Biochemist: How does a binder cover exposed hydrophobic side chains on β-strands while satisfying the polar groups around them? That is the problem posed by this site on Spore-associated protein A from Streptomyces.

The target sequence is: MAPSASAAAAGAYGCAGNQIDSYQVKTSGGAVYGNIYLYYDSSTGKNCAVNVATSAGAYGKPTFKFVMLVKCVAGTSAGSTCVQDTYIQDPTNTGVNYSQYAGPVSISAAGRCISVTGIISLSSGPTSSQAAYTGNATHCG

The starting nanobody is: QVQLVESGGGLVQPGRSLRLSCAASGYTKSLFYMAWYRQAPGKQRELVASILVGGLISYADSVKGRFTISRDNGKNTVYLQMNSLKPEDTAVYYCNVNMNNYWGQGTQVTVSS

A model of the two together, with the target as the first chain:
Amino acid sequence: MAPSASAAAAGAYGCAGNQIDSYQVKTSGGAVYGNIYLYYDSSTGKNCAVNVATSAGAYGKPTFKFVMLVKCVAGTSAGSTCVQDTYIQDPTNTGVNYSQYAGPVSISAAGRCISVTGIISLSSGPTSSQAAYTGNATHCG
Amino acid sequence: QVQLVESGGGLVQPGRSLRLSCAASGYTKSLFYMAWYRQAPGKQRELVASILVGGLISYADSVKGRFTISRDNGKNTVYLQMNSLKPEDTAVYYCNVNMNNYWGQGTQVTVSS
Repeated sequence: MAPSASAAAAGAYGCAGNQIDSYQVKTSGGAVYGNIYLYYDSSTGKNCAVNVATSAGAYGKPTFKFVMLVKCVAGTSAGSTCVQDTYIQDPTNTGVNYSQYAGPVSISAAGRCISVTGIISLSSGPTSSQAAYTGNATHCG
Repeated sequence: QVQLVESGGGLVQPGRSLRLSCAASGYTKSLFYMAWYRQAPGKQRELVASILVGGLISYADSVKGRFTISRDNGKNTVYLQMNSLKPEDTAVYYCNVNMNNYWGQGTQVTVSS
């Protein structure tokens, strides 16, 4: 279950700060296998993301669940393609499966855009056509 | 216009090697995922290998140890090095990016004596 608005004032799933966005991780048919929650912690200046499976996305079963934050190269405009400067991801190793969520992952991106990617699979490893979300450049502050 | 162009297929004898290439163009998003699939006559399309921008790689069990996926981020190109080819590897090979439903024409690989 996603945190309520009052619970989202405190971070969730290991992310600190306040929730500033969320993204649905969908199959091509529109089924929602996961929700990515994006947090910002003003005390550290970090963005933090987590990708939490839904029941349809095998919540509670060890399958491939993945989340990544990318800091876009300088000069990237909101809504455009995010060319990677640096990134952080979870997991970092092949064969790692999670039962509930991937993350948290945090990155400092002051003055830069970020991009968020999440994957939820019903099996081990990154299999195609399960569910994915990837965004263009956003939160460019 | 999104375009995927697969190349490098051919007819080879068992035990030989081929290297497939796929160039991706027309994308407006970062290519976080690149993969090779194959489809033999009368079979469903199946994943062969995948690679994430962060370096995570996955292989189908049937090709593990024989095939190697790699990517060139500067060219938006993914490769599949196929060693020790077997007749069972005969199929049309397709690349895929970002787990989308767009598919090119593919490249035929035929392994027979």

Structural biologist: All structures and binding effects here are computed, not measured. Numbering runs sequentially along each chain, with no antibody scheme.

Biochemist: What does methionine 99 to serine do in the binder's CDR3?

Structural biologist: Met99 rests against target Ile119. The mutation is predicted to weaken binding, and no reliable pose emerges. Serine is probably too small and polar to cover that isoleucine.

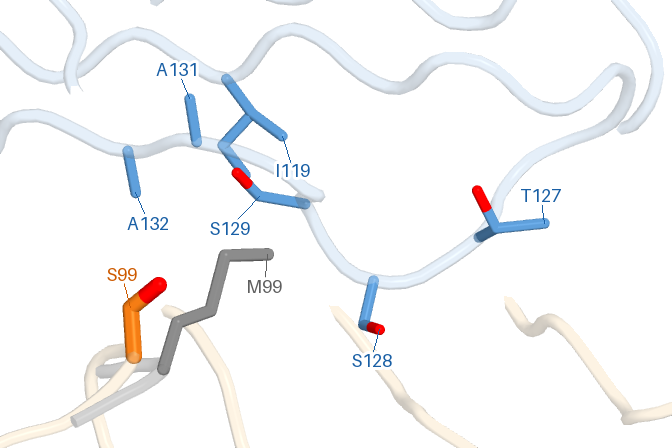
Methionine 99 to serine, with the old side chain gray, the new one orange, and target residues including Ile119 and Ala132 blue. These views use one predicted model apiece and draw its polar contacts as dashes; the text counts only contacts that most of the models share.

Biochemist: And phenylalanine 32 to threonine, in CDR1?

Structural biologist: The ring lies across target Thr117, Ile119 and Thr134. The predicted effect is negative. The new contacts are uncertain, but a short, branched side chain seems unlikely to span the same surface.

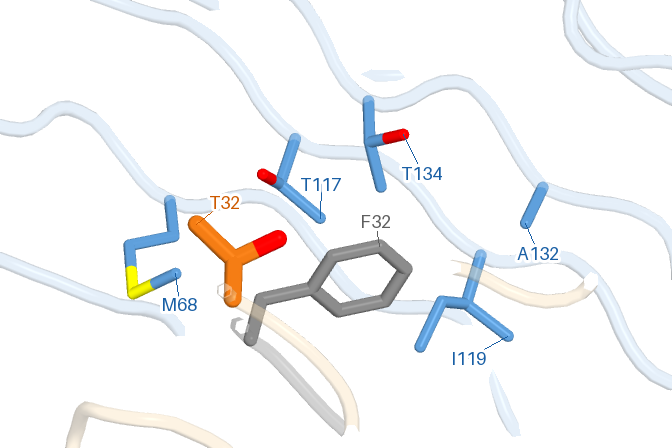
Phenylalanine 32 to threonine, beside target Thr117, Ile119 and Thr134.

Biochemist: What about leucine 52 to threonine, in CDR2?

Structural biologist: Leu52 sits against target Phe66 and Ile119. Threonine is predicted to impair binding, and the binder cannot be placed with confidence. A hydroxyl is probably a poor substitute for hydrocarbon beside these nonpolar partners.

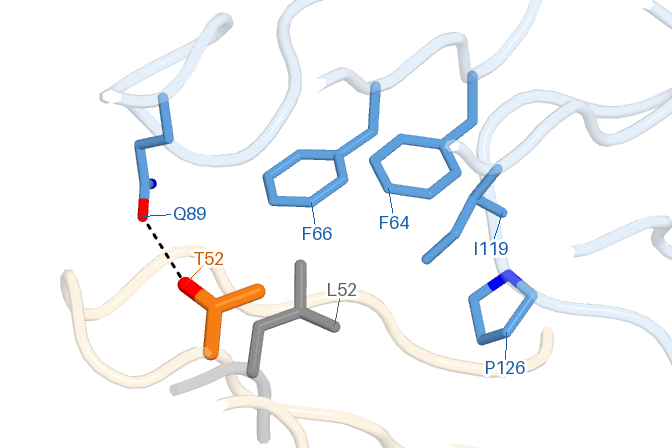
Leucine 52 to threonine, near target Phe66 and Ile119.

Biochemist: Suppose the binder's mutation is phenylalanine 32 to leucine.

Structural biologist: That replaces the ring on target Thr117, Ile119 and Thr134 with another hydrophobic group. It is predicted to weaken binding, with no dependable pose. Hydrophobicity alone appears insufficient, so the ring's breadth or flatness may matter.

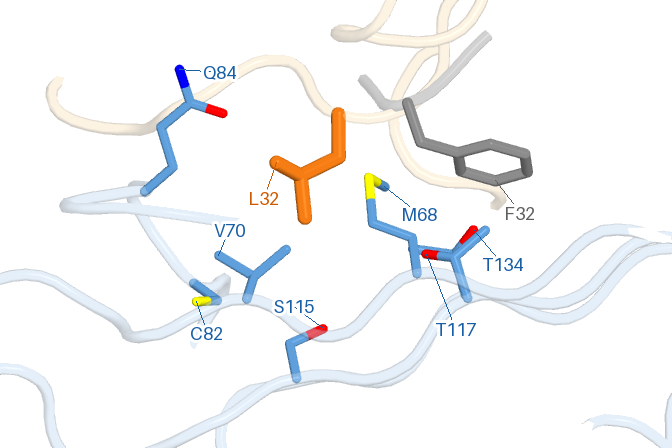
Phenylalanine 32 to leucine, with target Met68, Thr117 and Thr134.

Biochemist: Next door in CDR1, how does tyrosine 33 to valine fare?

Structural biologist: Tyr33 only grazes target Pro126 and Thr127. The predicted effect is negative and the pose uncertain. Such light contacts don't explain the result. The starting sequence remains the working design.

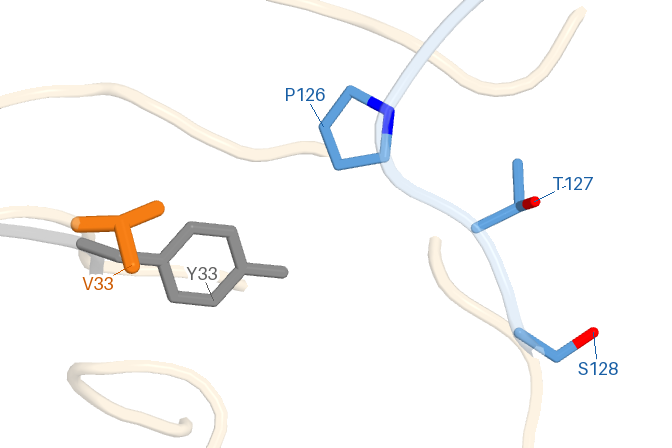
Tyrosine 33 to valine, near target Pro126, Thr127 and Ser128.

Biochemist: What happens with valine 53 to serine, in CDR2?

Structural biologist: Val53 leans on target Met68. The mutation is predicted to strengthen binding and enters the working design. Ser53 just brushes target Met68 and Gln84, but the binder's Gly54 backbone gains a hydrogen bond to target Gln89, while framework Tyr37 stops packing against target Ser128. Removing a branched side chain may let the loop settle closer to its polar partners.

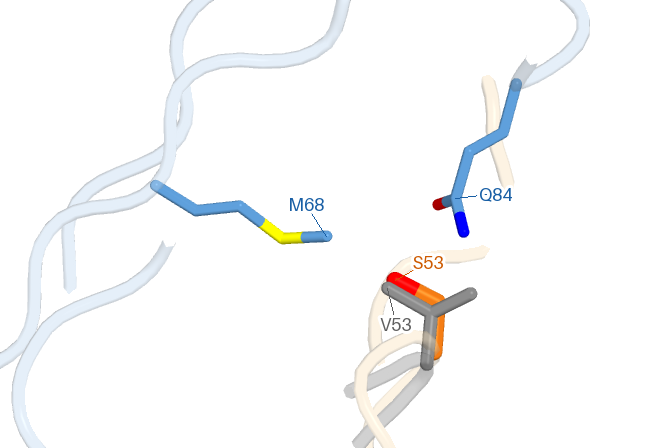
Valine 53 to serine, beside target Met68 and Gln84.

Biochemist: And glycine 54 to serine in that loop?

Structural biologist: The Gly54 backbone hydrogen-bonds to target Tyr87 and Gln89. Serine is predicted to impair binding severely, leaving no trustworthy pose. Glycine permits close approaches and unusual backbone angles, either of which these bonds may require.

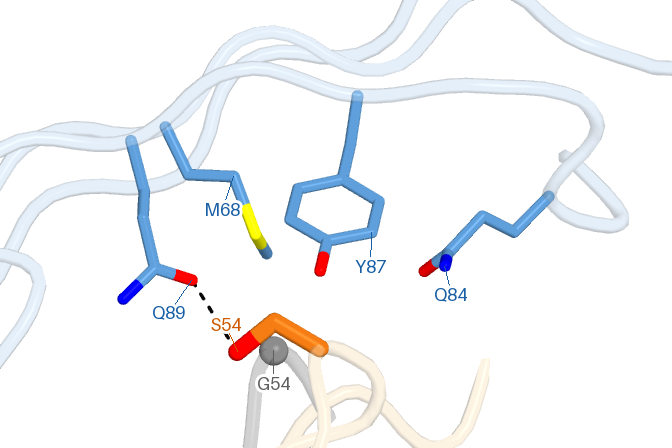
Glycine 54 to serine, near target Tyr87 and Gln89.

Biochemist: What about tyrosine 33 to isoleucine in CDR1, together with leucine 56 to proline in CDR2?

Structural biologist: Tyr33 now skims target Pro126 and Gln130, while Leu56 nestles against target Phe64, Phe66 and Asn93. The predicted effect is strongly negative, and the new contacts are unresolved. Proline could distort the loop and uncover the aromatic rings, but the two mutations' contributions cannot be separated.

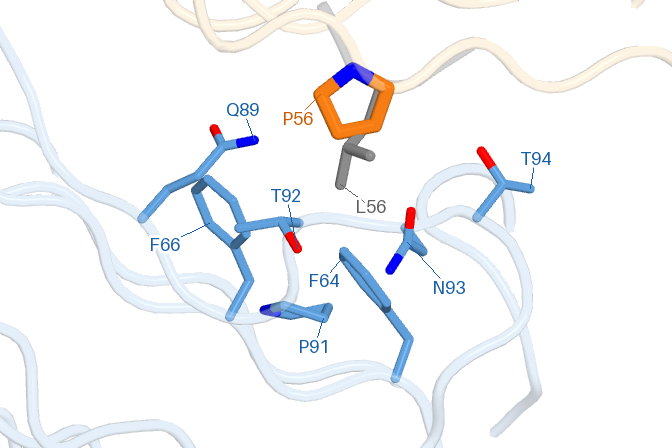
Leucine 56 to proline, overlaid on the earlier pose beside target Phe64, Phe66 and Asn93.

Biochemist: How does the binder respond to phenylalanine 32 to tyrosine plus glycine 54 to valine?

Structural biologist: Phe32 covers target Thr117, Ile119, Ala132 and Thr134, and Gly54 bonds to target Tyr87 and Gln89. The pair is predicted to weaken binding greatly, with no clear placement. Valine may crowd the loop, as serine might have, and burying tyrosine's hydroxyl could also be costly. This design cannot tell us about tyrosine alone.

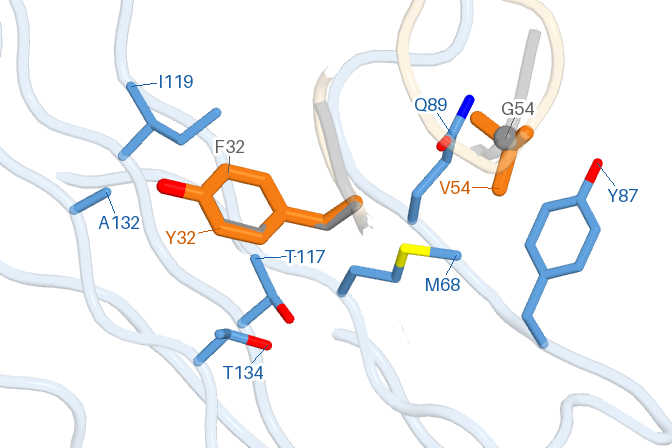
Phenylalanine 32 to tyrosine and glycine 54 to valine, superimposed on the earlier pose near target Tyr87, Gln89, Thr117 and Ile119.

Biochemist: What does leucine 56 to isoleucine do in CDR2?

Structural biologist: Leu56 contacts target Phe64, Phe66 and Asn93. Its isomer is predicted to impair binding sharply. The pose shifts, and Ile56 lies against target Thr92, Asn93 and Thr94 instead. Binder Phe32 also loses target Ala132, and framework Leu47 loses target Thr127. Branching nearer the backbone probably fits the aromatic pair poorly.

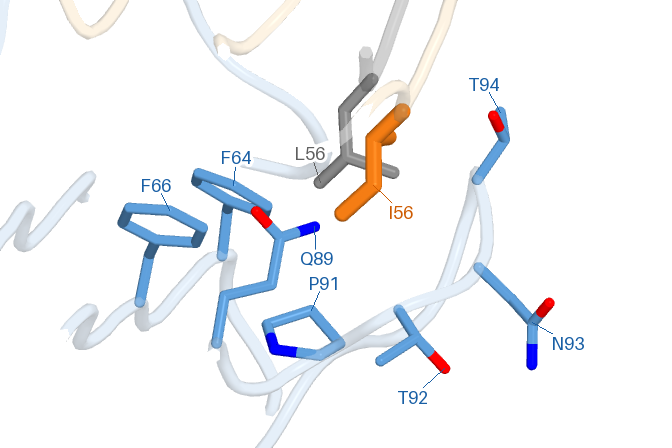
Leucine 56 to isoleucine, with target Phe64, Phe66, Thr92, Asn93 and Thr94.

Biochemist: Staying in CDR2, what of leucine 52 to proline with serine 58 to histidine?

Structural biologist: Leu52 meets target Phe66 and Ile119, and Ser58 adjoins target Pro126. The predicted effect is very negative, without a credible pose. Proline may disrupt the backbone and its hydrophobic packing, or histidine may be too bulky. The working design still carries only Ser53 as a change.

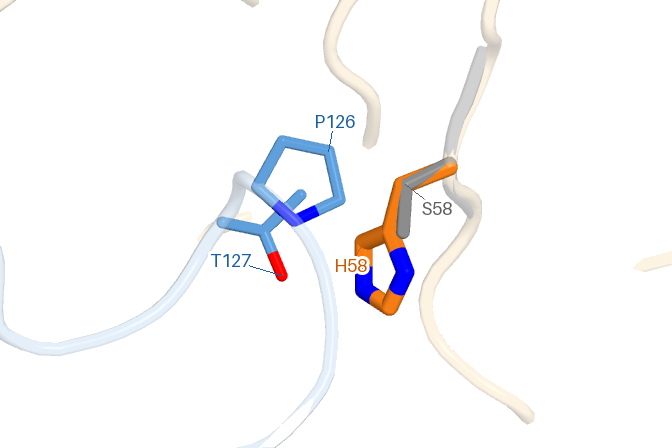
Serine 58 to histidine, placed on the earlier pose beside target Pro126 and Thr127.

Biochemist: In CDR1, what of lysine 29 to serine with serine 30 to arginine?

Structural biologist: Lys29 lies against target Thr134 and hydrogen-bonds to its backbone, while Ser30 bonds to the backbone of target Cys82. The pair is predicted to improve binding, and both join the working design. Ser29 only lightly touches target Thr81 and Asn136. Arg30 runs along target Val70 and hydrogen-bonds to target Gln84 and Thr117. Binder Leu56 gains contact with target Thr94, while framework Leu47 leaves target Thr127. Arginine's hydrocarbon stem and polar tip plausibly suit this mixed surface, though neither mutation is tested alone.

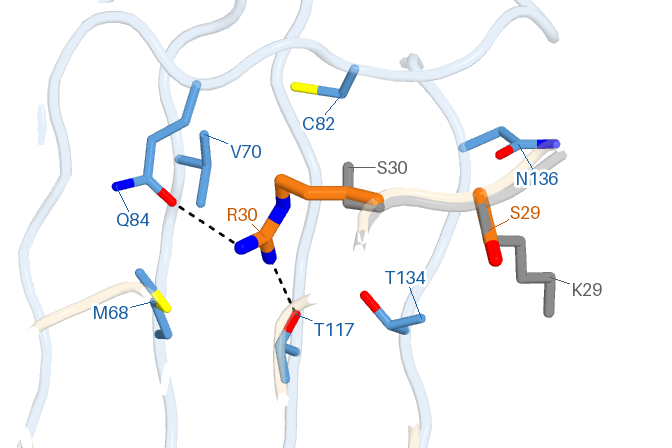
Lysine 29 to serine and serine 30 to arginine, with target Val70, Gln84, Thr117 and Asn136.

Biochemist: Then how about arginine 30 to lysine in the binder?

Structural biologist: Arg30 engages target Val70, Gln84 and Thr117. Lysine is predicted to weaken binding substantially, and its contacts cannot be assigned. Positive charge is apparently not enough. Arginine's broad guanidinium group can probably bridge acceptors that lysine's single amine cannot.

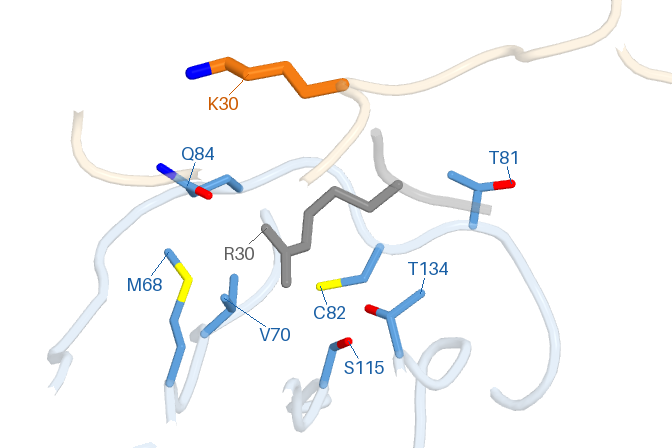
Arginine 30 to lysine, overlaid on the earlier pose near target Val70, Gln84 and Thr134.

Biochemist: What follows from leucine 52 to asparagine in CDR2, plus methionine 99 to phenylalanine in CDR3?

Structural biologist: Leu52 touches target Phe66 and Ile119, while Met99 now reaches target Ile119, Gln130 and Ala132. The predicted effect is strongly negative, with no settled pose. A polar amide could be unwelcome where threonine also fared poorly, but this design alone cannot assign the cause.

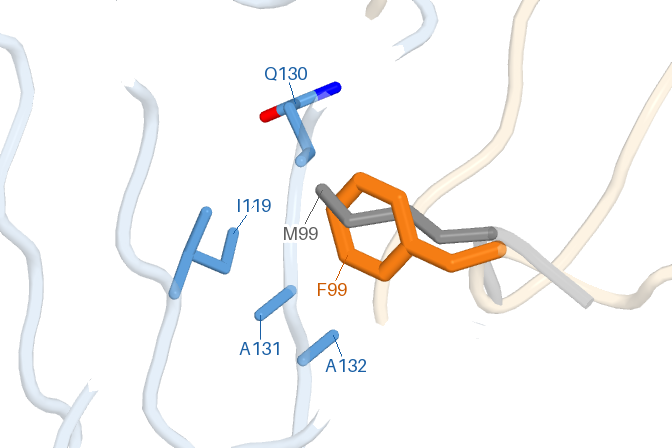
Methionine 99 to phenylalanine from the paired design, set on the earlier pose near target Ile119, Gln130 and Ala132.

Biochemist: And methionine 99 to phenylalanine by itself?

Structural biologist: Binder Met99 again starts against target Ile119, Gln130 and Ala132. This mutation is predicted to strengthen binding, so the working design takes it. Phe99 keeps the same partners, perhaps covering them more fully with a rigid ring. That points to Asn52 as the liability in the preceding pair.

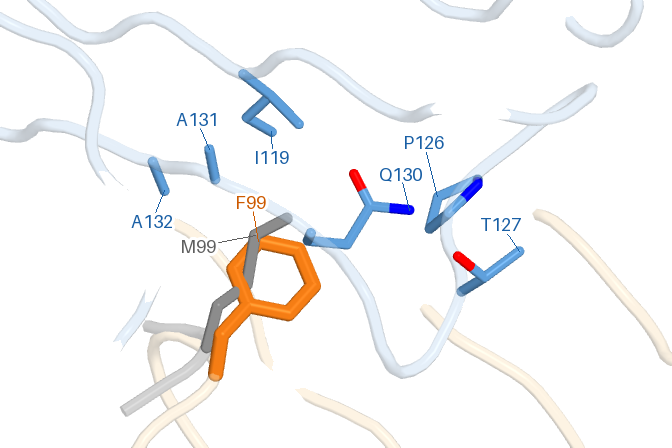
Methionine 99 to phenylalanine, beside target Ile119, Gln130 and Ala132.

Biochemist: What does isoleucine 57 to threonine do in CDR2?

Structural biologist: Ile57 hydrogen-bonds through its backbone to target Thr94. Predicted binding is essentially unchanged, and isoleucine stays. Thr57 makes the same bond, which probably explains why the side chain matters little in this exchange.

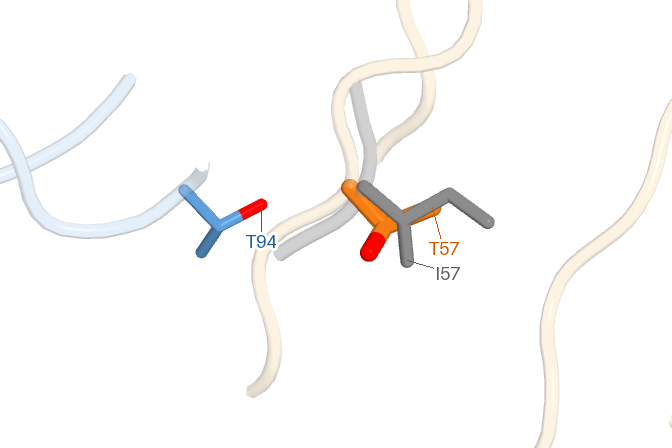
Isoleucine 57 to threonine, next to target Thr94.

Biochemist: How about phenylalanine 32 to valine with leucine 52 to valine in the binder?

Structural biologist: Phe32 spans target Thr117, Ile119, Ala132 and Thr134, and Leu52 meets target Phe66 and Ile119. The combination is predicted to impair binding greatly, and no convincing pose results. The valines may be too short to cover this surface, although their separate effects are unknown.

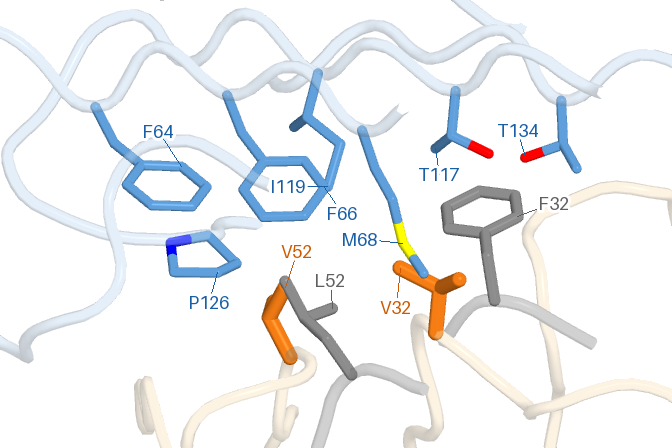
Phenylalanine 32 to valine and leucine 52 to valine, superimposed on the earlier pose near target Phe66, Thr117, Ile119 and Thr134.

Biochemist: Which design comes out best overall?

Structural biologist: The one combining lysine 29 to serine, serine 30 to arginine, valine 53 to serine and methionine 99 to phenylalanine. It is predicted to bind far better than the start, and its interface is modelled with confidence.

Its sequence is: QVQLVESGGGLVQPGRSLRLSCAASGYTSRLFYMAWYRQAPGKQRELVASILSGGLISYADSVKGRFTISRDNGKNTVYLQMNSLKPEDTAVYYCNVNFNNYWGQGTQVTVSS

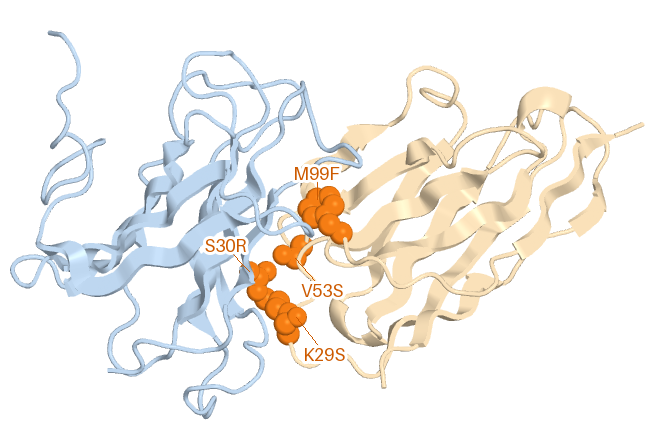
The whole final complex, with the target pale blue, the binder pale orange and the side chains that differ from the start as orange spheres.

Biochemist: So what does this target want from a binder?

Structural biologist: The predictions favor hydrophobic cover around target Ile119, supplied by the binder's Phe32, Leu52 and Phe99, with binder Leu56 against target Phe64 and Phe66. Shape appears to count as much as hydrophobicity.

Around that core, they favor hydrogen bonds. In the final model, binder Arg30 crosses target Val70 and bonds to target Gln84, Thr117 and Thr134. The binder's small Ser53 also bonds to target Gln84, and its Gly54 backbone to target Tyr87 and Gln89. The backbones of binder Thr28 and Ile57 hold target Thr81 and Thr94 respectively, and position 57 tolerates threonine.

In the binder, the predictions argue against smaller side chains at 32, valine at 33, short polar ones at 52 or 99, isoleucine at 56, lysine at 30 and replacing Gly54. Prolines in CDR2 also look risky, though they appear only alongside other mutations.